# Side-chain changes in a nanobody modelled against D-dopachrome decarboxylase

The nanobody covered a surface formed by two helices and an adjoining loop of D-dopachrome decarboxylase from Neoheterodontei. An exposed tryptophan lay there among small and charged side chains. All structures and shifts in binding described here came from computation, not experiment.

Target sequence: MPLCFIYTNLKSECFGEDFEENFISCLADTLSKPKDRITVILNAGSRMTYAGEKQDGVLCQIHSIGVFDQERNPDYFHKLCSWLSAETKLEPSRITLQFIDLPAHMVKKGL

Starting nanobody: EVQLVESGGGLVQAGGSLRLSCVASGINIKGELMAWYRQPPGNERDWVATIYRDKTVYADSVKGRFTVSRDNAKNTLYLQMNSLEPEDTATYYCWDFKGDIWGQGTLVTVSS

Predicted complex (target, then binder):
């Protein structure tokens, strides 16, 4: 079950009402996961520094089971960074992606 | 089969202009995320510009000089390059996000 947290000092008004749904589609295609298994949380308007300075930036953390490894991650970084760059109009260098691999026993949806 | 074919590269004087084309076949590029990259001789491939729906974003080094656009009827992506500098010398590639497909590239050489 992929869980994605986005932290940015960009204001909520910079994101369309469909941003989360559109990013879920991007994640589903990129990670080869069903759309109904993906959650995106947008934390816009955060007080943050980026690269040690007050600049516009995006931090995107993605937690998932069994999709992240050294061989596949470079393509994930490229595609997800490109999508977020296009959507936010920030250069790719202003976007930081962190991948967190989860063991299956560490995640459960309630019954 | 999905293919991207770049063209329009060549030798140009500094300050000049070129328009690169990327003709897509096997996919419809309307509204899709497409990008231009360039690889200077002996260097890594660098991002240049992206278009997605009605949004465009440019690398700082080309902003104001380069314009990415597309013609949906011709299924073609364009890069209009103005005020070219010797540092713009590179092989230019188009990239399709959805298919993760690259063109073979077109060489641009900007002379002093």
């Amino acid at each position: 079950m992929p869980l994605c947290f986005i932290y940015t000092n960009l204001k909520s008004e910079c994101f369309g009402e469909d941003f989360e749904e559109n990013f879920i589609s991007c994640l589903a295609d990129t990670l080869s996961k069903p759309k109904d298994r993906i959650t995106v949380i947008l934390n816009a308007g955060s007080r943050m520094t980026y690269a040690g300075e007050k600049q516009d930036g995006v931090l995107c953390q993605i937690h998932s089971i069994g999709v992240f490894d050294q061989e596949r991650n470079p393509d994930y970084f490229h595609k997800l960074c490109s999508w977020l760059s296009a959507e936010t109009k920030l250069e790719p260098s202003r976007i930081t992606l962190q991948f967190i691999d989860l063991p299956a026993h560490m995640v459960k949806k309630g019954l | 089969e999905v293919q991207l074919v770049e063209s329009g590269g060549g030798l140009v004087q500094a300050g000049g202009s070129l328009r690169l084309s990327c003709v897509a076949s096997g996919i419809n590029i309307k509204g899709e995320l497409m990008a231009w990259y360039r690889q200077p001789p002996g260097n890594e491939r660098d991002w240049v510009a992206t278009i997605y729906r009605d949004k465009t974003v440019y690398a700082d080094s080309v902003k104001g000089r380069f314009t990415v656009s597309r013609d949906n009827a011709k299924n073609t992506l364009y890069l209009q390059m103005n005020s070219l500098e010797p540092e713009d010398t590179a092989t230019y590639y188009c990239w399709d996000f959805k298919g993760d497909i690259w063109g073979q590239g077109t060489l641009v050489t900007v002379s002093s």

Residues are numbered sequentially along each chain, without an antibody numbering scheme. Each design altered the binder alone and was compared with the best design so far, initially the starting nanobody.

## 1. Glu32Asn and Thr56Ile

Glu32 in CDR1 had no persistent target contact, and Thr56 in CDR2 only grazed target Lys89. The calculation disfavored the pair. Neither new residue held a contact. Binder Leu33 gained target Ser82, while binder Phe97 lost target Trp83, a possible cost attributable to neither change individually.

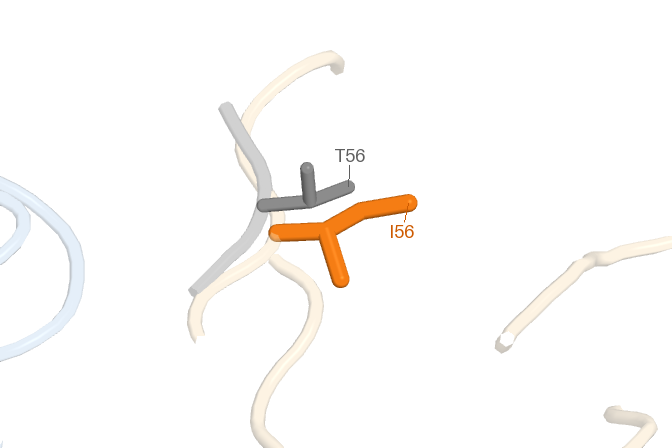
Thr56Ile, with the old side chain gray and the new one orange; target residues, blue in these close-ups, are too distant to appear. In every panel, a dashed line is a polar contact in that particular model; the description keeps to bonds found in a majority of the models.

## 2. Val57Lys and Lys98Asn

Val57 in CDR2 rested against target Lys89, and Lys98 in CDR3 brushed target Lys79. This design was strongly disfavored and yielded no reliable binding arrangement. A positive charge beside Lys89 may have been repelled, although Lys98Asn could also have been responsible.

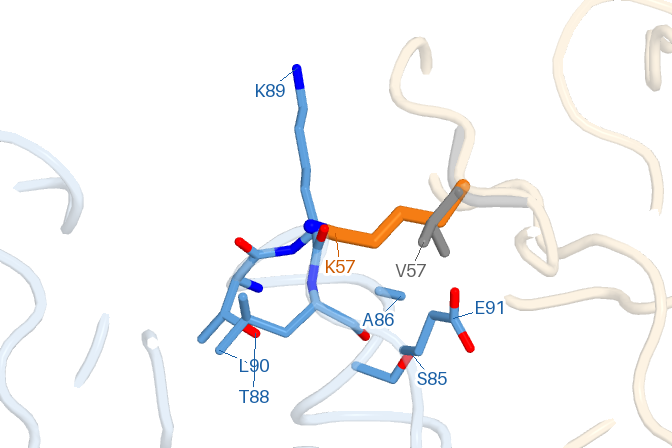
Val57Lys overlaid on the earlier pose, with target Ser85, Ala86 and Thr88 through Glu91.

## 3. Thr56Glu

Thr56 lay at the margin of the interface, just reaching target Lys89. The calculation favored glutamate, and this became the best design so far. Glu56 remained equally peripheral, so contacts did not explain the gain. Longer-range attraction to the lysine was one possibility.

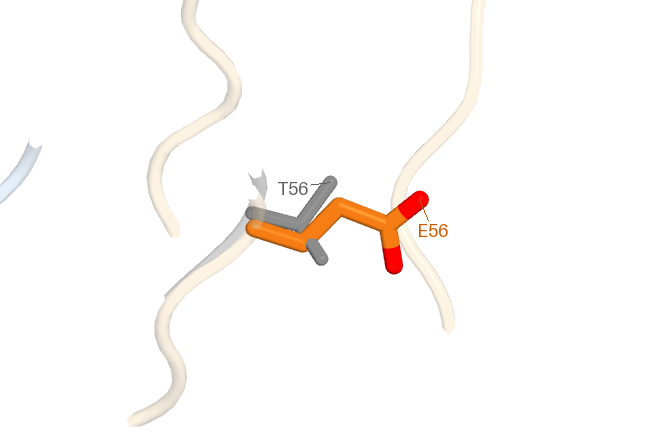
Thr56Glu, with no target residue near enough to draw.

## 4. Lys98Val

Binder Lys98 made only glancing contact with target Lys79. Its replacement was disfavored by the calculation. Valine kept that faint contact, leaving the cause unclear, though the long, charged lysine may have suited this polar edge better.

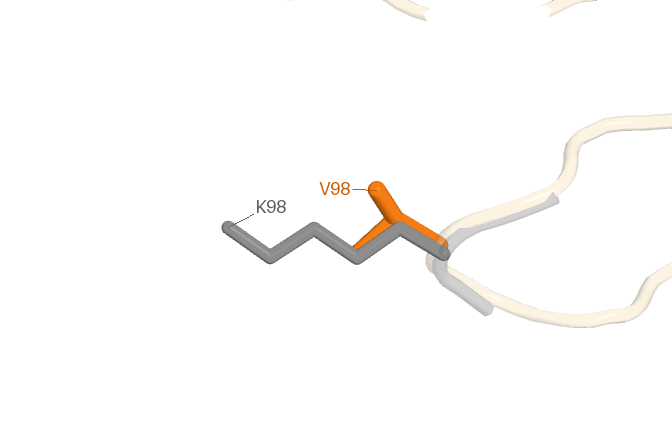
Lys98Val, with no target residue in drawing range.

## 5. Phe97Val

Phe97 in CDR3 lay against target Lys79 and Trp83, and its backbone hydrogen-bonded to Lys79. Valine was strongly disfavored, and the binder could not be placed reliably. The short side chain probably left empty the space that the ring had filled.

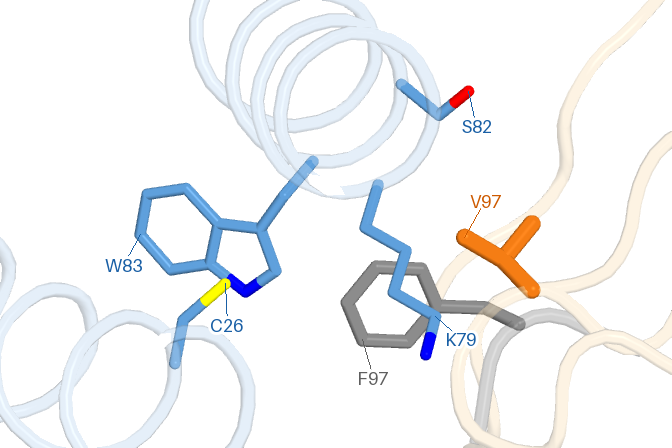
Phe97Val with target Cys26, Lys79, Ser82 and Trp83.

## 6. Val57Ser and Phe97Val

Binder Val57 contacted target Lys89, while Phe97 engaged target Lys79 and Trp83. The calculation strongly disfavored the combination and gave no dependable complex. Phe97Val had done the same alone, so little could be learned about serine at position 57.

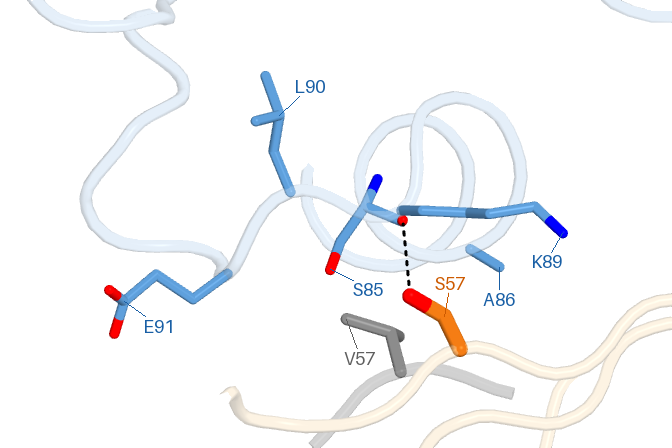
Val57Ser with target Ser85, Ala86, Lys89, Leu90 and Glu91.

## 7. Leu33Ile

Leu33 in CDR1 sat against target Trp83 and Ala86. Its isomer was strongly disfavored, with no trustworthy placement on the target. Isoleucine is similarly hydrophobic but branches nearer the backbone, which suggested that this position was sensitive to shape.

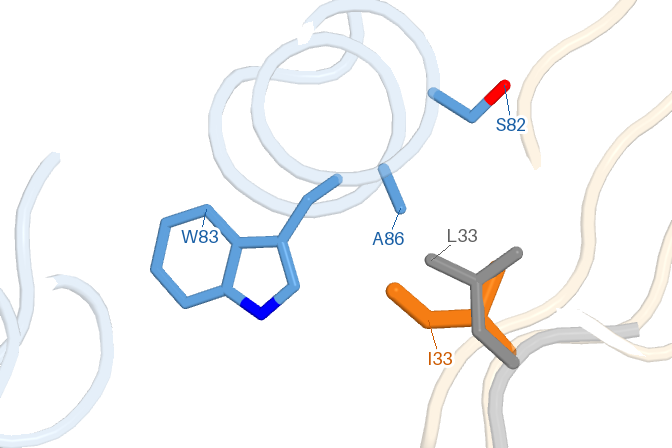
Leu33Ile with target Ser82, Trp83 and Ala86.

## 8. Glu56Phe and Tyr58Asp

These CDR2 residues skirted the target loop, Glu56 near Lys89 and Tyr58 near Glu91. The calculation strongly disfavored replacing them, and the binding geometry became uncertain. The design both removed the previously favored glutamate and put an acid near target Glu91; either might have contributed.

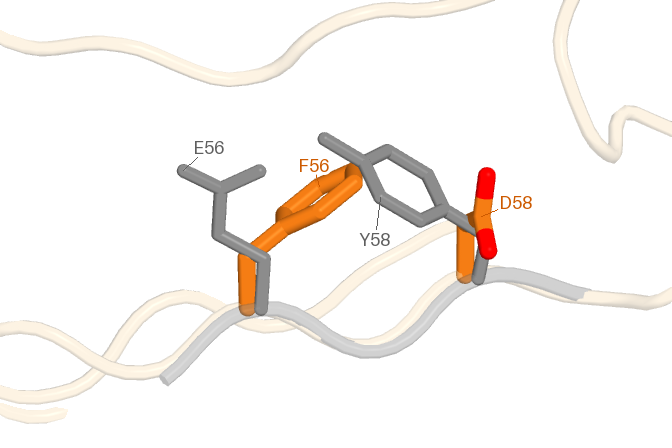
Tyr58Asp and Glu56Phe, with no target residue close enough to show.

## 9. Lys98Trp

Lys98 of the binder scarcely reached target Lys79. Tryptophan here was strongly disfavored and produced no credible complex. As with valine, a charge was lost, and the bulky ring may also have crowded the target helix bearing Asp29.

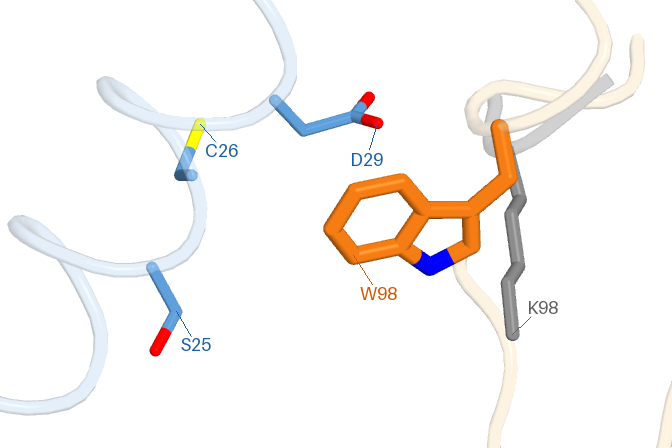
Lys98Trp with target Ser25, Cys26 and Asp29.

## 10. Leu33Asn and Arg53Pro

Leu33 covered target Trp83 and Ala86, and Arg53 in CDR2 grazed target Asn22. Together the changes were strongly disfavored, leaving no well-defined docking position. Asparagine could have matched the nonpolar patch poorly, or proline could have distorted CDR2.

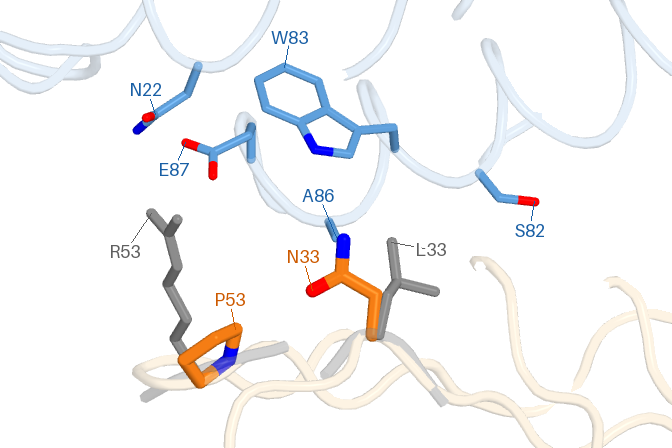
Leu33Asn and Arg53Pro overlaid on the earlier pose, with target Asn22, Ser82, Trp83, Ala86 and Glu87.

## 11. Phe97Trp

Binder Phe97 contacted target Lys79 and Trp83, with a backbone hydrogen bond to the former. The calculation favored tryptophan, which joined Glu56 in the best design so far. Trp97 kept those interactions, reached target Cys26 and added a hydrogen bond to the Lys79 backbone. The indole probably filled the space between the helices more completely while supplying a donor that phenylalanine lacks.

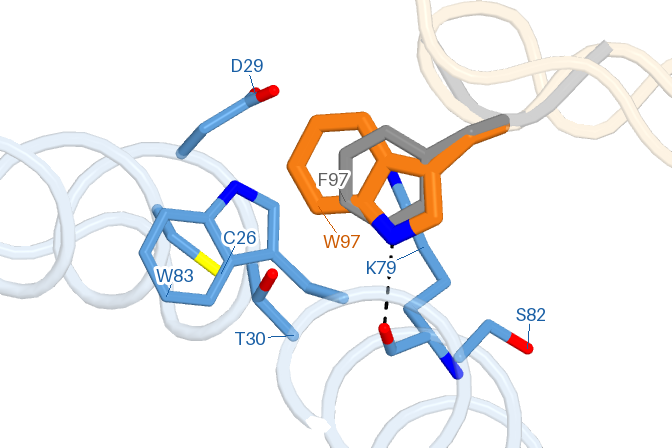
Phe97Trp with target Cys26, Asp29, Thr30, Lys79, Ser82 and Trp83.

## 12. Glu56Thr and Trp97Gln

Binder Glu56 brushed target Lys89, while Trp97 spanned target Cys26, Lys79 and Trp83. This pair was strongly disfavored by the calculation. Thr56 stayed marginal. Gln97 still touched Lys79 and hydrogen-bonded to its backbone, but lost Cys26 and Trp83. Elsewhere, binder Lys98 and Asp100 gained contacts with Lys79, Leu33 shifted from target Ala86 to Ser82, and Asp60 lost packing against target Glu91. A hydrogen bond apparently could not replace aromatic bulk, although reversing Thr56Glu probably also contributed.

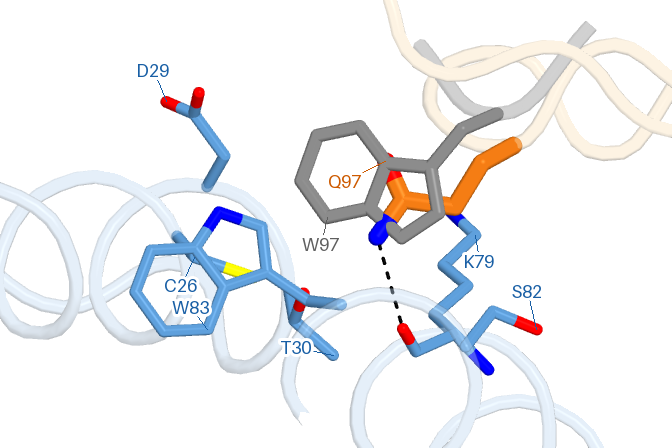
Trp97Gln with target Cys26, Asp29, Thr30, Lys79, Ser82 and Trp83.

## 13. Tyr58Thr and Asp100Ser

Binder Tyr58 lightly touched target Glu91, and Asp100 in CDR3 held a negative charge close to target Asp75. The calculation favored the pair, and both changes were carried forward. Thr58 remained peripheral, whereas Ser100 hydrogen-bonded to Asp75. Binder Leu33 gained target Ser82, Trp97 reached target Asp29, and the Lys98 backbone hydrogen-bonded to target Lys79. Exchanging repulsion for a hydrogen bond was a plausible explanation, but neither change was tested alone.

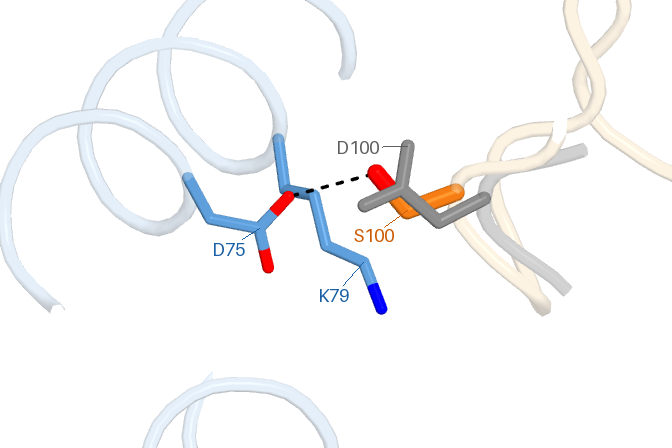
Asp100Ser with target Asp75 and Lys79.

## 14. Leu33Phe

Binder Leu33 now rested on target Ser82 and Trp83. Phenylalanine was disfavored by the calculation. It retained both contacts and added target Ala86, but binder Tyr52 lost its hydrogen bond to Trp83 and its packing against Ala86 and Glu87. The larger ring seemed to gain surface at its neighbor's expense.

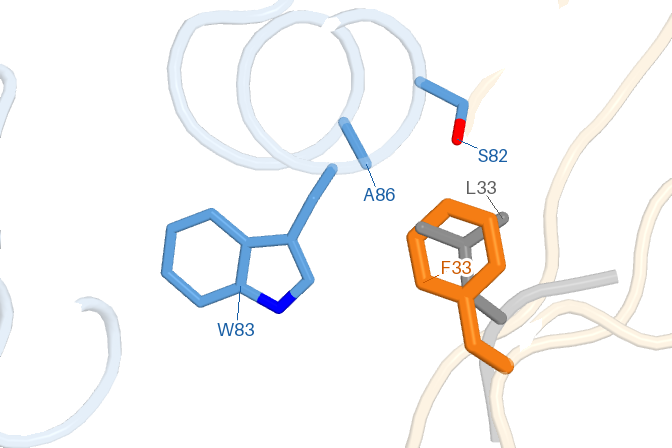
Leu33Phe with target Ser82, Trp83 and Ala86.

## 15. Tyr52Val and Trp95Gln

Tyr52 in CDR2 hydrogen-bonded to target Trp83 and lay against Trp83, Ala86 and Glu87. Trp95 in CDR3 covered target His78, Lys79 and Ser82. The calculation strongly disfavored this design and did not settle on a reliable complex. Losing two rings probably removed much of the packing along the helix, though their separate contributions were unresolved.

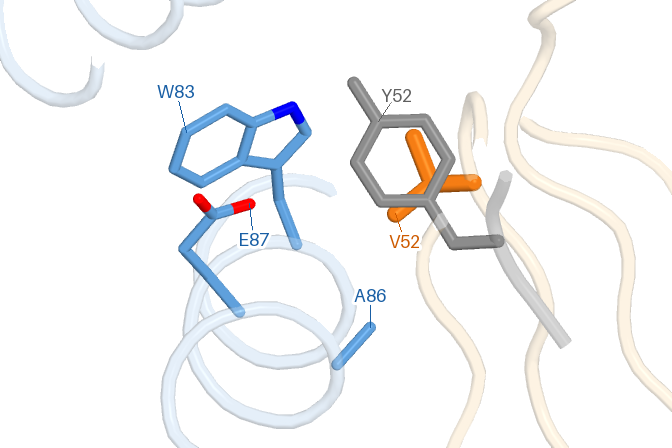
Tyr52Val with target Trp83, Ala86 and Glu87.

## 16. Leu33Ile and Ser100Gly

Binder Leu33 contacted target Ser82 and Trp83, and Ser100 hydrogen-bonded to target Asp75. The combination was strongly disfavored. Ile33 touched Trp83 and Ala86, while Gly100 held no contact. Binder Tyr52 lost its hydrogen bond and packing with Trp83, and Trp97 lost target Asp29. Leu33Ile had already been strongly disfavored alone, so the cost of removing the serine hydroxyl remained uncertain.

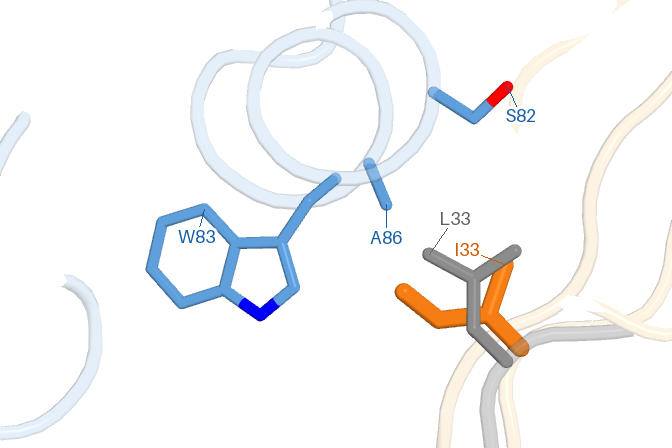
Leu33Ile with target Ser82, Trp83 and Ala86.

## The resulting nanobody

Design 13 was the best overall, carrying Thr56Glu, Tyr58Thr, Phe97Trp and Asp100Ser. The calculation strongly favored it over the starting nanobody and modelled its interface with confidence.

Final nanobody: EVQLVESGGGLVQAGGSLRLSCVASGINIKGELMAWYRQPPGNERDWVATIYRDKEVTADSVKGRFTVSRDNAKNTLYLQMNSLEPEDTATYYCWDWKGSIWGQGTLVTVSS

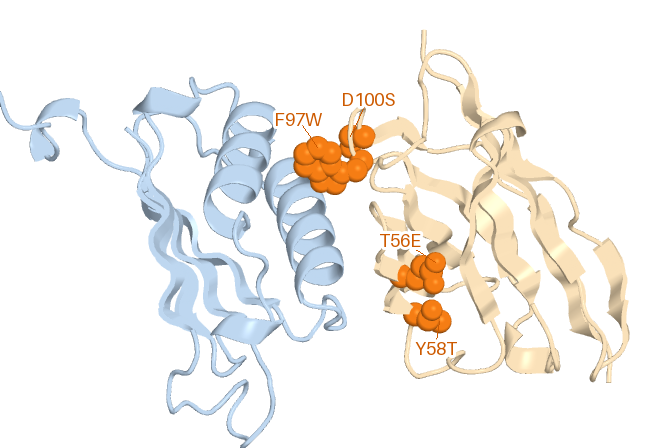
The final complex, with the target pale blue, the binder pale orange and side chains that differ from the start as orange spheres.

## What the predictions favored at this surface

The modelled interface centered on the target helix running from His78 to Glu87. The predictions favored a large aromatic at binder position 97, with tryptophan the best of those tried, reaching target Cys26, Asp29, Lys79 and Trp83. Position 33 preferred leucine, which fitted against Trp83 while leaving binder Tyr52 its hydrogen bond. Tyr52 and Trp95 supplied further aromatic packing but were tested only together. Framework residues Tyr37 and Trp102 met target His78, and Trp47 met target Glu91 and Pro92; these were never varied.

At the edges, the predictions favored polar side chains: glutamate at binder position 56 and lysine at 98, which in the final model formed a salt bridge with target Asp29. A neutral hydrogen-bond donor at 100 appeared to suit target Asp75, although serine arrived together with Thr58. Binder Lys55 paired with target Glu87, and Val57 rested on target Lys89.

The clearest changes to avoid were a small side chain at binder position 97, isoleucine or phenylalanine at 33, and hydrophobic replacements at 98. Paired changes also suggested, less firmly, keeping like charges away from target Asp75, Lys89 and Glu91.